# A nanobody against an Immunity protein 40 domain

A glutamate sits on one helix of the target, with another glutamate beside it and a pair of tyrosines about a turn further along, so that negative charge and aromatic surface lie close together. The target was an Immunity protein 40 domain-containing protein from Chlamydiota, and the sequence used may represent just one domain of it.

Target: MLKQKIKEKIIQKAISLEKYGINDLAWSKEDAKSLINAIMKDEIGILGGDVYKLTLNRLEPLCDNWSCEPIGTGSEEEYYSKSKSESLKYIENYPIQSGEEILFSITFTEKIG

Starting nanobody (VHH): DVQLVESGGGLVQPGGSLRLSCAASGRTFSTYAMGWFRQAPGKEREFVVAIATDGSTIDAVSLEGRFTISRDNAKNTVYLQINSLRPEDTAVYYCASSLVNISRFLRNPVFYFYWGQGTLVTVSS

This is the structural model for those sequences.
Amino acid sequence: MLKQKIKEKIIQKAISLEKYGINDLAWSKEDAKSLINAIMKDEIGILGGDVYKLTLNRLEPLCDNWSCEPIGTGSEEEYYSKSKSESLKYIENYPIQSGEEILFSITFTEKIG
Amino acid sequence: DVQLVESGGGLVQPGGSLRLSCAASGRTFSTYAMGWFRQAPGKEREFVVAIATDGSTIDAVSLEGRFTISRDNAKNTVYLQINSLRPEDTAVYYCASSLVNISRFLRNPVFYFYWGQGTLVTVSS
């Protein structure tokens, strides 16, 4: 862990999906990117994530998702690095229309909160 | 890198019990979730039971709780207790370790990065 205190502040920016019946956390595009960058040198991988749209008081799963499975990726270190870089690329390139509020849930190889 | 070595297999009678061990070497054992899988002759490898780093466990429902996993981090060892053995439990049992420490993922072998060579359990009268 390079900076535990910084990681904790970024995790605290998560939006809990619990009031929408989903036992998960989600982040805005910029907060998701900040979180992944904050853990870039950590021994933590990203298994994938899901995309949601928030409108008024309704959370709509968009069925868009990505995955980064550990098997077949070479060393542990290669998986940790590749899973995070691929996740950043997916999030960065995800199209957001004007007026949309898009949230990303991220599944890590460890609990991060 | 992690190396896993199973032991404790052998011939047992139906209704008996057996304890398998899996000794781990290499990096920090306590940071990996651990699982047991088995493969019967002519069948696909199937999940038996797993234990995450926080001590939580998940098992295959079809095995009716006859299989119990435990870990001893001081000895870098994982155990599988098998009770009420049946002929259909005859299989090679594999220990595996996972980079993923979230219990709901541990039933799927794609999340296990390191595997042992297996130990044979034969249940026959």
């Amino acid at each position: 862990m390079l900076k535990q205190k910084i990681k904790e502040k970024i995790i605290q920016k998560a939006i809990s999906l619990e009031k929408y019946g989903i036992n998960d956390l989600a982040w805005s595009k910029e907060d998701a990117k900040s979180l992944i960058n904050a853990i870039m040198k950590d021994e933590i991988g990203i298994l994938g994530g899901d995309v949601y749209k928030l409108t008024l008081n309704r959370l709509e799963p968009l069925c868009d998702n990505w995955s980064c499975e550990p098997i077949g990726t070479g060393s542990e270190e290669e998986y940790y690095s590749k899973s995070k870089s691929e996740s950043l690329k997916y999030i960065e390139n995800y199209p957001i229309q004007s007026g949309e509020e898009i949230l990303f849930s991220i599944t890590f190889t460890e609990k991060i909160g | 890198d992690v190396q896993l070595v199973e032991s404790g297999g052998g011939l047992v009678q139906p209704g008996g019990s057996l304890r398998l061990s899996c000794a781990a070497s290499g990096r920090t054992f306590s940071t990996y979730a651990m699982g047991w899988f088995r493969q019967a002759p002519g069948k696909e490898r199937e999940f038996v039971v797993a234990i995450a780093t926080d001590g939580s466990t998940i098992d295959a429902v079809s095995l009716e709780g006859r299989f119990t996993i435990s870990r001893d981090n001081a000895k870098n060892t994982v155990y599988l207790q098998i009770n009420s053995l049946r002929p259909e439990d005859t299989a090679v049992y594999y220990c595996a370790s996972s980079l993923v420490n979230i219990s709901r993922f541990l039933r799927n072998p794609v999340f296990y990065f390191y595997w042992g060579q297996g130990t044979l359990v034969t249940v026959s009268s």

Every structure and outcome described here came from computational prediction, and none was measured in a laboratory. Residues are numbered sequentially along each chain, without an antibody numbering scheme. A script chose the swaps, and each variant was made from, and compared with, the best design so far, called the incumbent. The starting nanobody could not be placed on the target with confidence.

## The binder's CDR3 loop

The first variant combined F111L and F113H in CDR3, replacing phenylalanines that had no reliable contacts. Predicted binding was weaker. The variant also lacked a dependable pose, so the loss could not be traced to a contact or assigned to either swap.

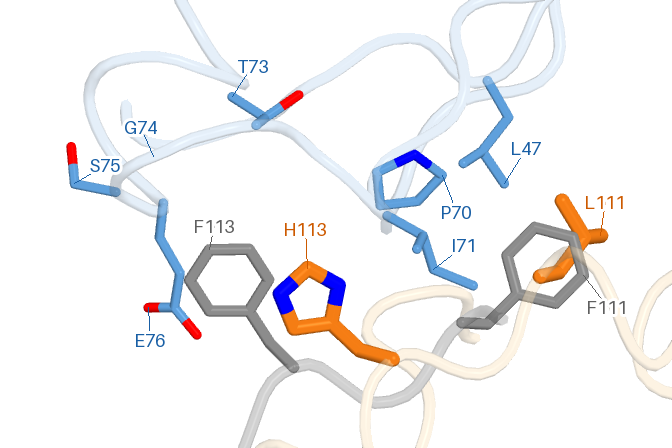
F111L and F113H near target L47, P70 and E76, with old side chains in gray, new ones in orange and target residues in blue. Throughout, dashed lines are the polar contacts of just the one model drawn; the text follows the consensus of the predictions, so the two can differ.

I102H put a polar ring in place of a CDR3 isoleucine whose partners were likewise unknown. This swap was expected to hurt. The nanobody's position remained uncertain, leaving no structural explanation.

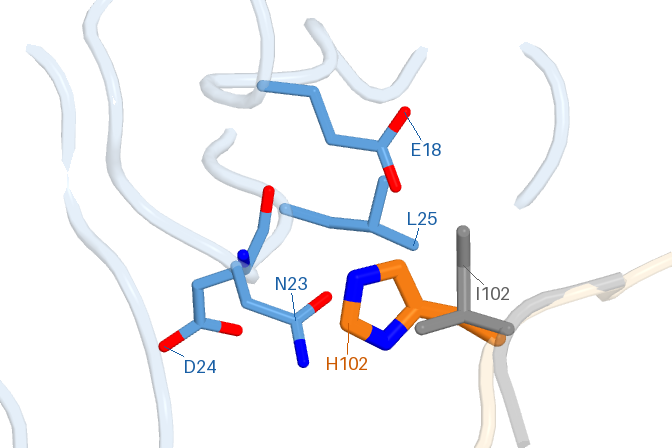
I102H near target E18, N23, D24 and L25, with the earlier binder superimposed on the variant's pose.

F111L was then paired with Y114E, removing two CDR3 aromatics with no established contacts. The pair weakened predicted binding. No trustworthy arrangement emerged to show why, and the starting sequence remained the incumbent.

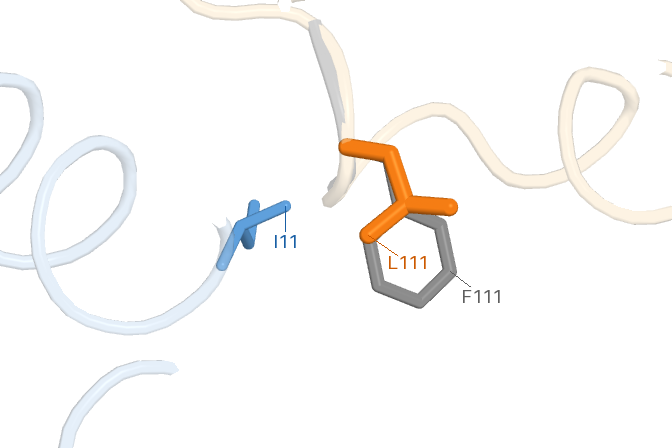
F111L near target I11, with the earlier binder superimposed on the variant's pose.

F111W enlarged the same unplaced phenylalanine to a tryptophan. Predicted binding was stronger, and the variant became the incumbent. The nanobody now had a defined pose, with W111 resting against target L47, C68, E69 and P70. The broad indole ring probably bridged the leucine and proline, nonpolar surfaces that a smaller side chain would struggle to cover together.

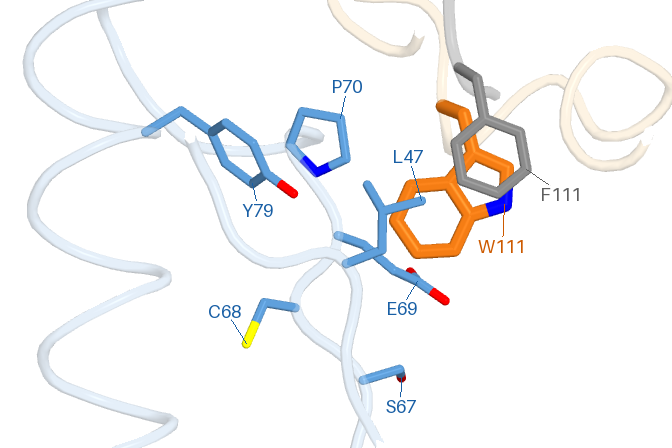
F111W among target L47, S67, C68, E69, P70 and Y79.

## The helical face around target E76

L99Y altered a CDR3 leucine that lay against target E76, Y79 and Y80. The swap was expected to help and was carried forward. Y99 kept those helical partners and also reached target T109, which may have improved the fit between the helix and the rest of the site.

The effects spread beyond this position. Binder D54 gained a salt bridge to target K111, binder I102 met target L47, and binder V110 met target P70. Meanwhile, binder V110 and W111 left target E69, and binder Y114 lost its hydrogen bond to target E76. The benefit may therefore have come partly from a reseating of the whole loop.

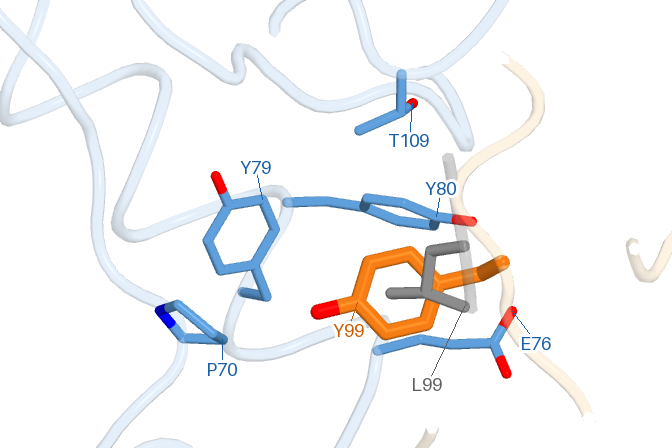
L99Y beside target P70, E76, Y79, Y80 and T109.

In CDR1, Y32R replaced a tyrosine that both leaned on target E76 and hydrogen-bonded to it. Predicted binding came out weaker, and the incumbent stayed. R32 did form a salt bridge with E76, but the ring's packing was gone. An exposed charge pair competes with water, and in this setting it apparently did not repay that loss.

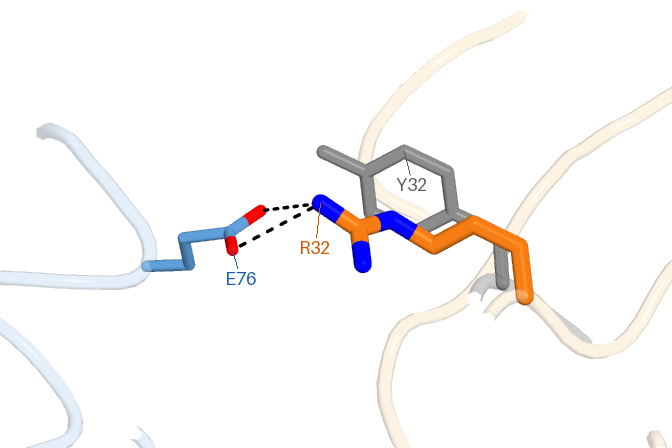
Y32R facing target E76.

## The surface around target L47 and P70

W111L shortened the binder's tryptophan, which by now touched target L47, P70 and Y79. Predicted binding was far weaker. The pose became unreliable, suggesting that nonpolar character alone was insufficient and that leucine was too small to span the patch.

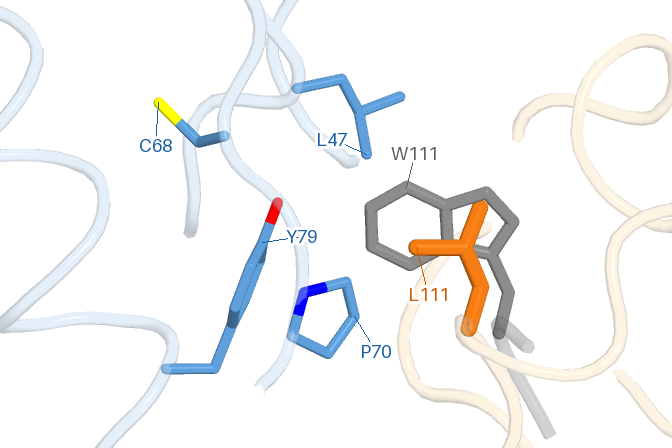
W111L near target L47, C68, P70 and Y79.

V100N and F113Y together added polar groups to CDR3, where the valine had contacted target L47 and the phenylalanine target P70. The combination was expected to hurt badly. The nanobody could no longer be positioned with confidence. Either an amide or a hydroxyl could be costly against a nonpolar partner, but this variant did not separate the two swaps.

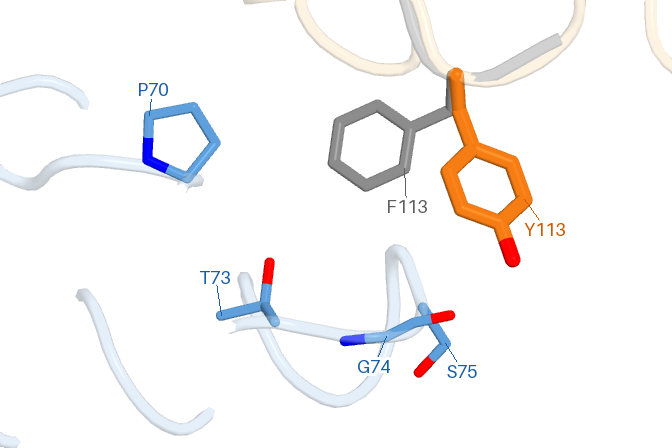
F113Y near target P70, T73, G74 and S75, with the variant superimposed on the earlier design's pose.

F105Y added a hydroxyl to a CDR3 ring lying on target L47 and T107. Predicted binding was essentially unchanged, and the incumbent kept F105. The tyrosine touched the same residues, so the ring seemed to do the work, with the hydroxyl tolerated but unrewarded.

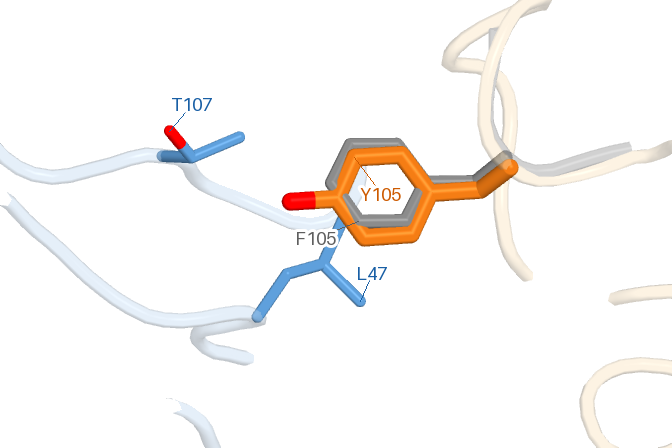
F105Y against target L47 and T107.

The next variant carried Y99R and F113S. Binder Y99 had touched target E76, Y79, Y80 and T109, while binder F113 had rested on target P70. Together the swaps made predicted binding much weaker. No dependable pose remained, despite the acidic partner available to an arginine. Losing both rings probably removed too much packing surface, although the share of each swap was unknown.

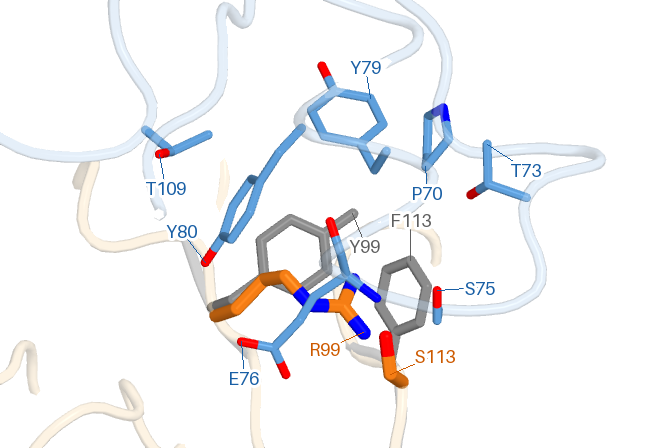
Y99R and F113S near target P70, E76, Y79, Y80 and T109, with the variant superimposed on the earlier design's pose.

W111F restored the original phenylalanine at the binder position touching target L47, P70 and Y79. A large loss in predicted binding followed. The placement was again uncertain, even with Y99 present. Since neither phenylalanine nor leucine could stand in for tryptophan, this position appeared to need the extent of the fused rings.

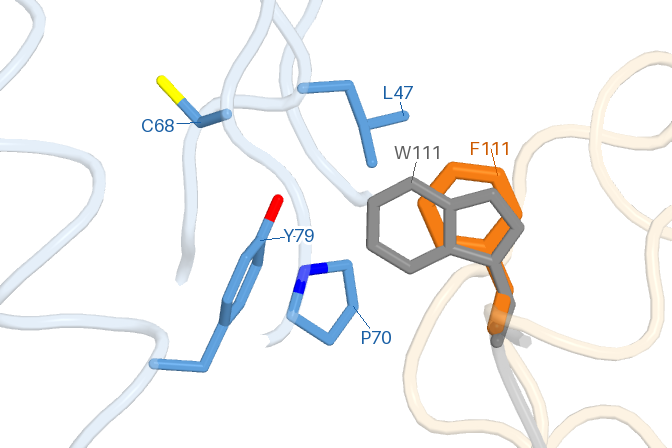
W111F near target L47, C68, P70 and Y79.

F105P exchanged the binder's ring on target L47 and T107 for a proline. This was expected to hurt severely. P105 still touched L47 but no longer reached T107. Proline offers less surface, restricts the backbone and lacks an amide hydrogen, so both lost packing and a distorted CDR3 were plausible causes.

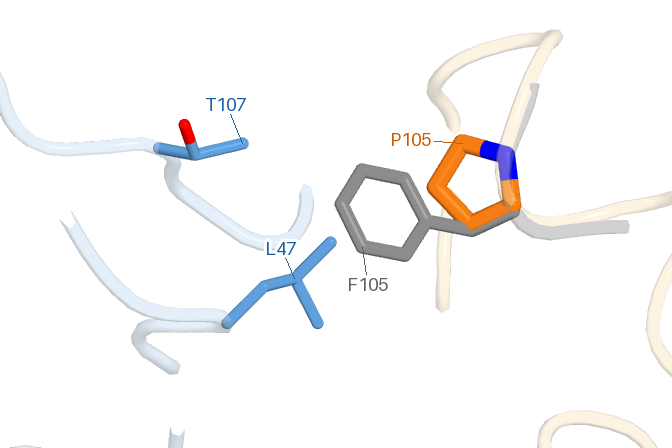
F105P beside target L47 and T107.

V100A trimmed the CDR3 valine that contacted target L47. Predicted binding fell sharply, and the incumbent was retained. The variant had no reliable pose. The valine's branches may have filled a small space against the leucine, or helped hold the loop in shape, in a way that alanine could not.

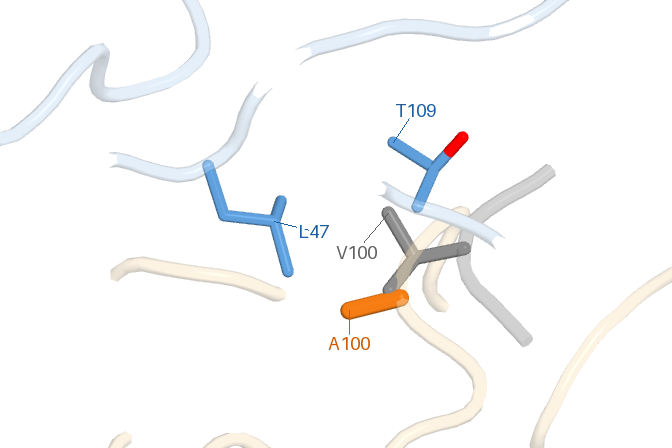
V100A near target L47 and T109.

## The target helix and the adjoining surface

Y32R returned, this time with Y99I. Binder Y32 had packed against and hydrogen-bonded to target E76, and binder Y99 had touched target E76, Y79, Y80 and T109. Predicted binding was stronger, and both swaps passed into the new incumbent.

R32 formed its salt bridge to target E76, while I99 kept only target E76 and Y79. Binder F113 gained contact with those same residues, binder Y114 recovered its hydrogen bond to E76, and binder I102 left target L47. The compact isoleucine may have let the end of CDR3 settle closer to the helix. Because Y32R had been expected to hurt alongside Y99, isoleucine appeared the better companion for R32. Whether the arginine itself helped was unresolved, as Y99I was never tried without it.

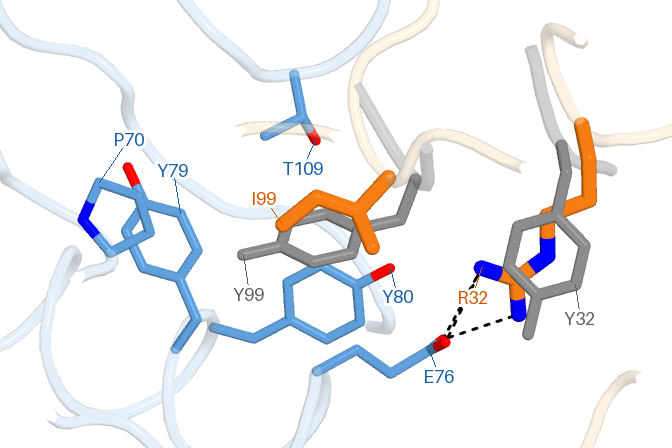
Y32R and Y99I with target P70, E76, Y79, Y80 and T109.

V100F enlarged the binder's valine, which now sat against target L47 and T109. Predicted binding was much weaker. The nanobody lost its defined placement, perhaps because the ring crowded a confined space. Taken with the alanine variant, this suggested a narrow size preference at position 100.

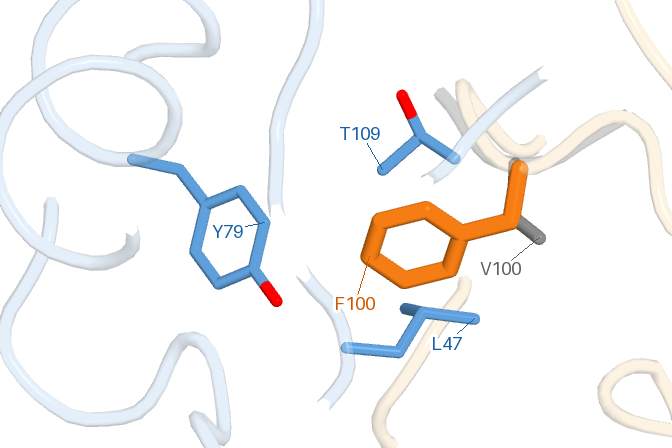
V100F near target L47, Y79 and T109.

I99L replaced the binder's isoleucine, in contact with target E76 and Y79, with its isomer. The swap was expected to hurt greatly. L99 kept the same partners, so its own contacts did not explain the result. Elsewhere, binder W111 moved off target Y79 and gained target E69, binder V110 lost target P70, and binder I102 lost target E110. Branching close to the backbone may have let isoleucine hold CDR3 in a better register. Leucine had also trailed tyrosine here, which suggested that shape mattered more than hydrophobicity alone.

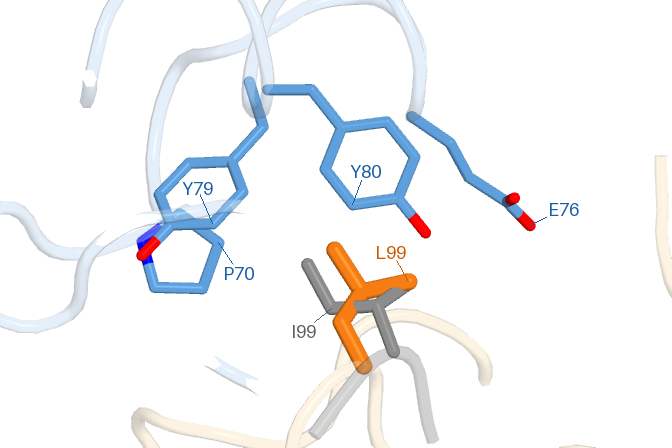
I99L beside target P70, E76, Y79 and Y80.

P109I changed a CDR3 proline that had no consistent contact with the target. It made no appreciable difference to predicted binding and was not carried forward. The isoleucine found no lasting partner either, and the loop apparently did not depend on proline's rigidity at this point.

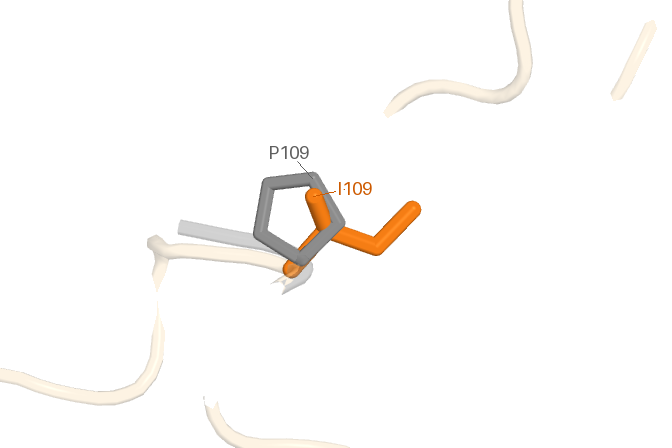
P109I in the binder, with no target residue close enough to be drawn.

## The interface as a whole

The best design carried Y32R, L99I and F111W relative to the start. Its predicted binding was far stronger than that of the starting nanobody, although the modelled interface was only moderately confident.

Final nanobody: DVQLVESGGGLVQPGGSLRLSCAASGRTFSTRAMGWFRQAPGKEREFVVAIATDGSTIDAVSLEGRFTISRDNAKNTVYLQINSLRPEDTAVYYCASSIVNISRFLRNPVWYFYWGQGTLVTVSS

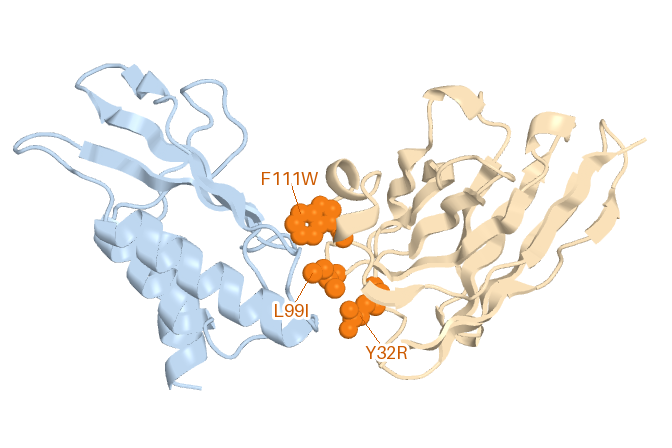
The final complex, with the target in pale blue, the binder in pale orange and side chains that differ from the start as orange spheres.

CDR3 supplied most of this interface. Alongside the packing already described, binder N101 formed a backbone-to-backbone hydrogen bond with target T109, binder I102 lay against target T109 and E110, and binder V110 touched target P70. CDR1 met the acidic edge, where binder R27 formed salt bridges with target E43, E76 and E77. Binder N101, V110 and R27 were never varied, so their importance was untested.

Above all, the predictions favored a tryptophan at binder position 111, spanning target L47, P70 and Y79. They favored a small branched valine at 100 against target L47 and T109, and an aromatic ring, either phenylalanine or tyrosine, at 105 over target L47 and T107. At the helix, the preferred arrangement put isoleucine at binder position 99 against target E76 and Y79, with binder R32 and Y114 providing polar partners for E76. Phenylalanine stayed at binder position 113, against target P70 and the helix, though it was only ever replaced together with another residue.

The swaps to avoid, on these predictions, were a smaller side chain at binder position 111, alanine or phenylalanine at 100, proline at 105 and leucine at 99. Paired swaps that made the packing residues of CDR3 more polar were also disfavored, and a new salt bridge to target E76 was not enough by itself. Overall, the predictions favored closely fitted nonpolar side chains over target L47, P70 and Y79, with charged and hydrogen-bonding groups kept at the acidic rim.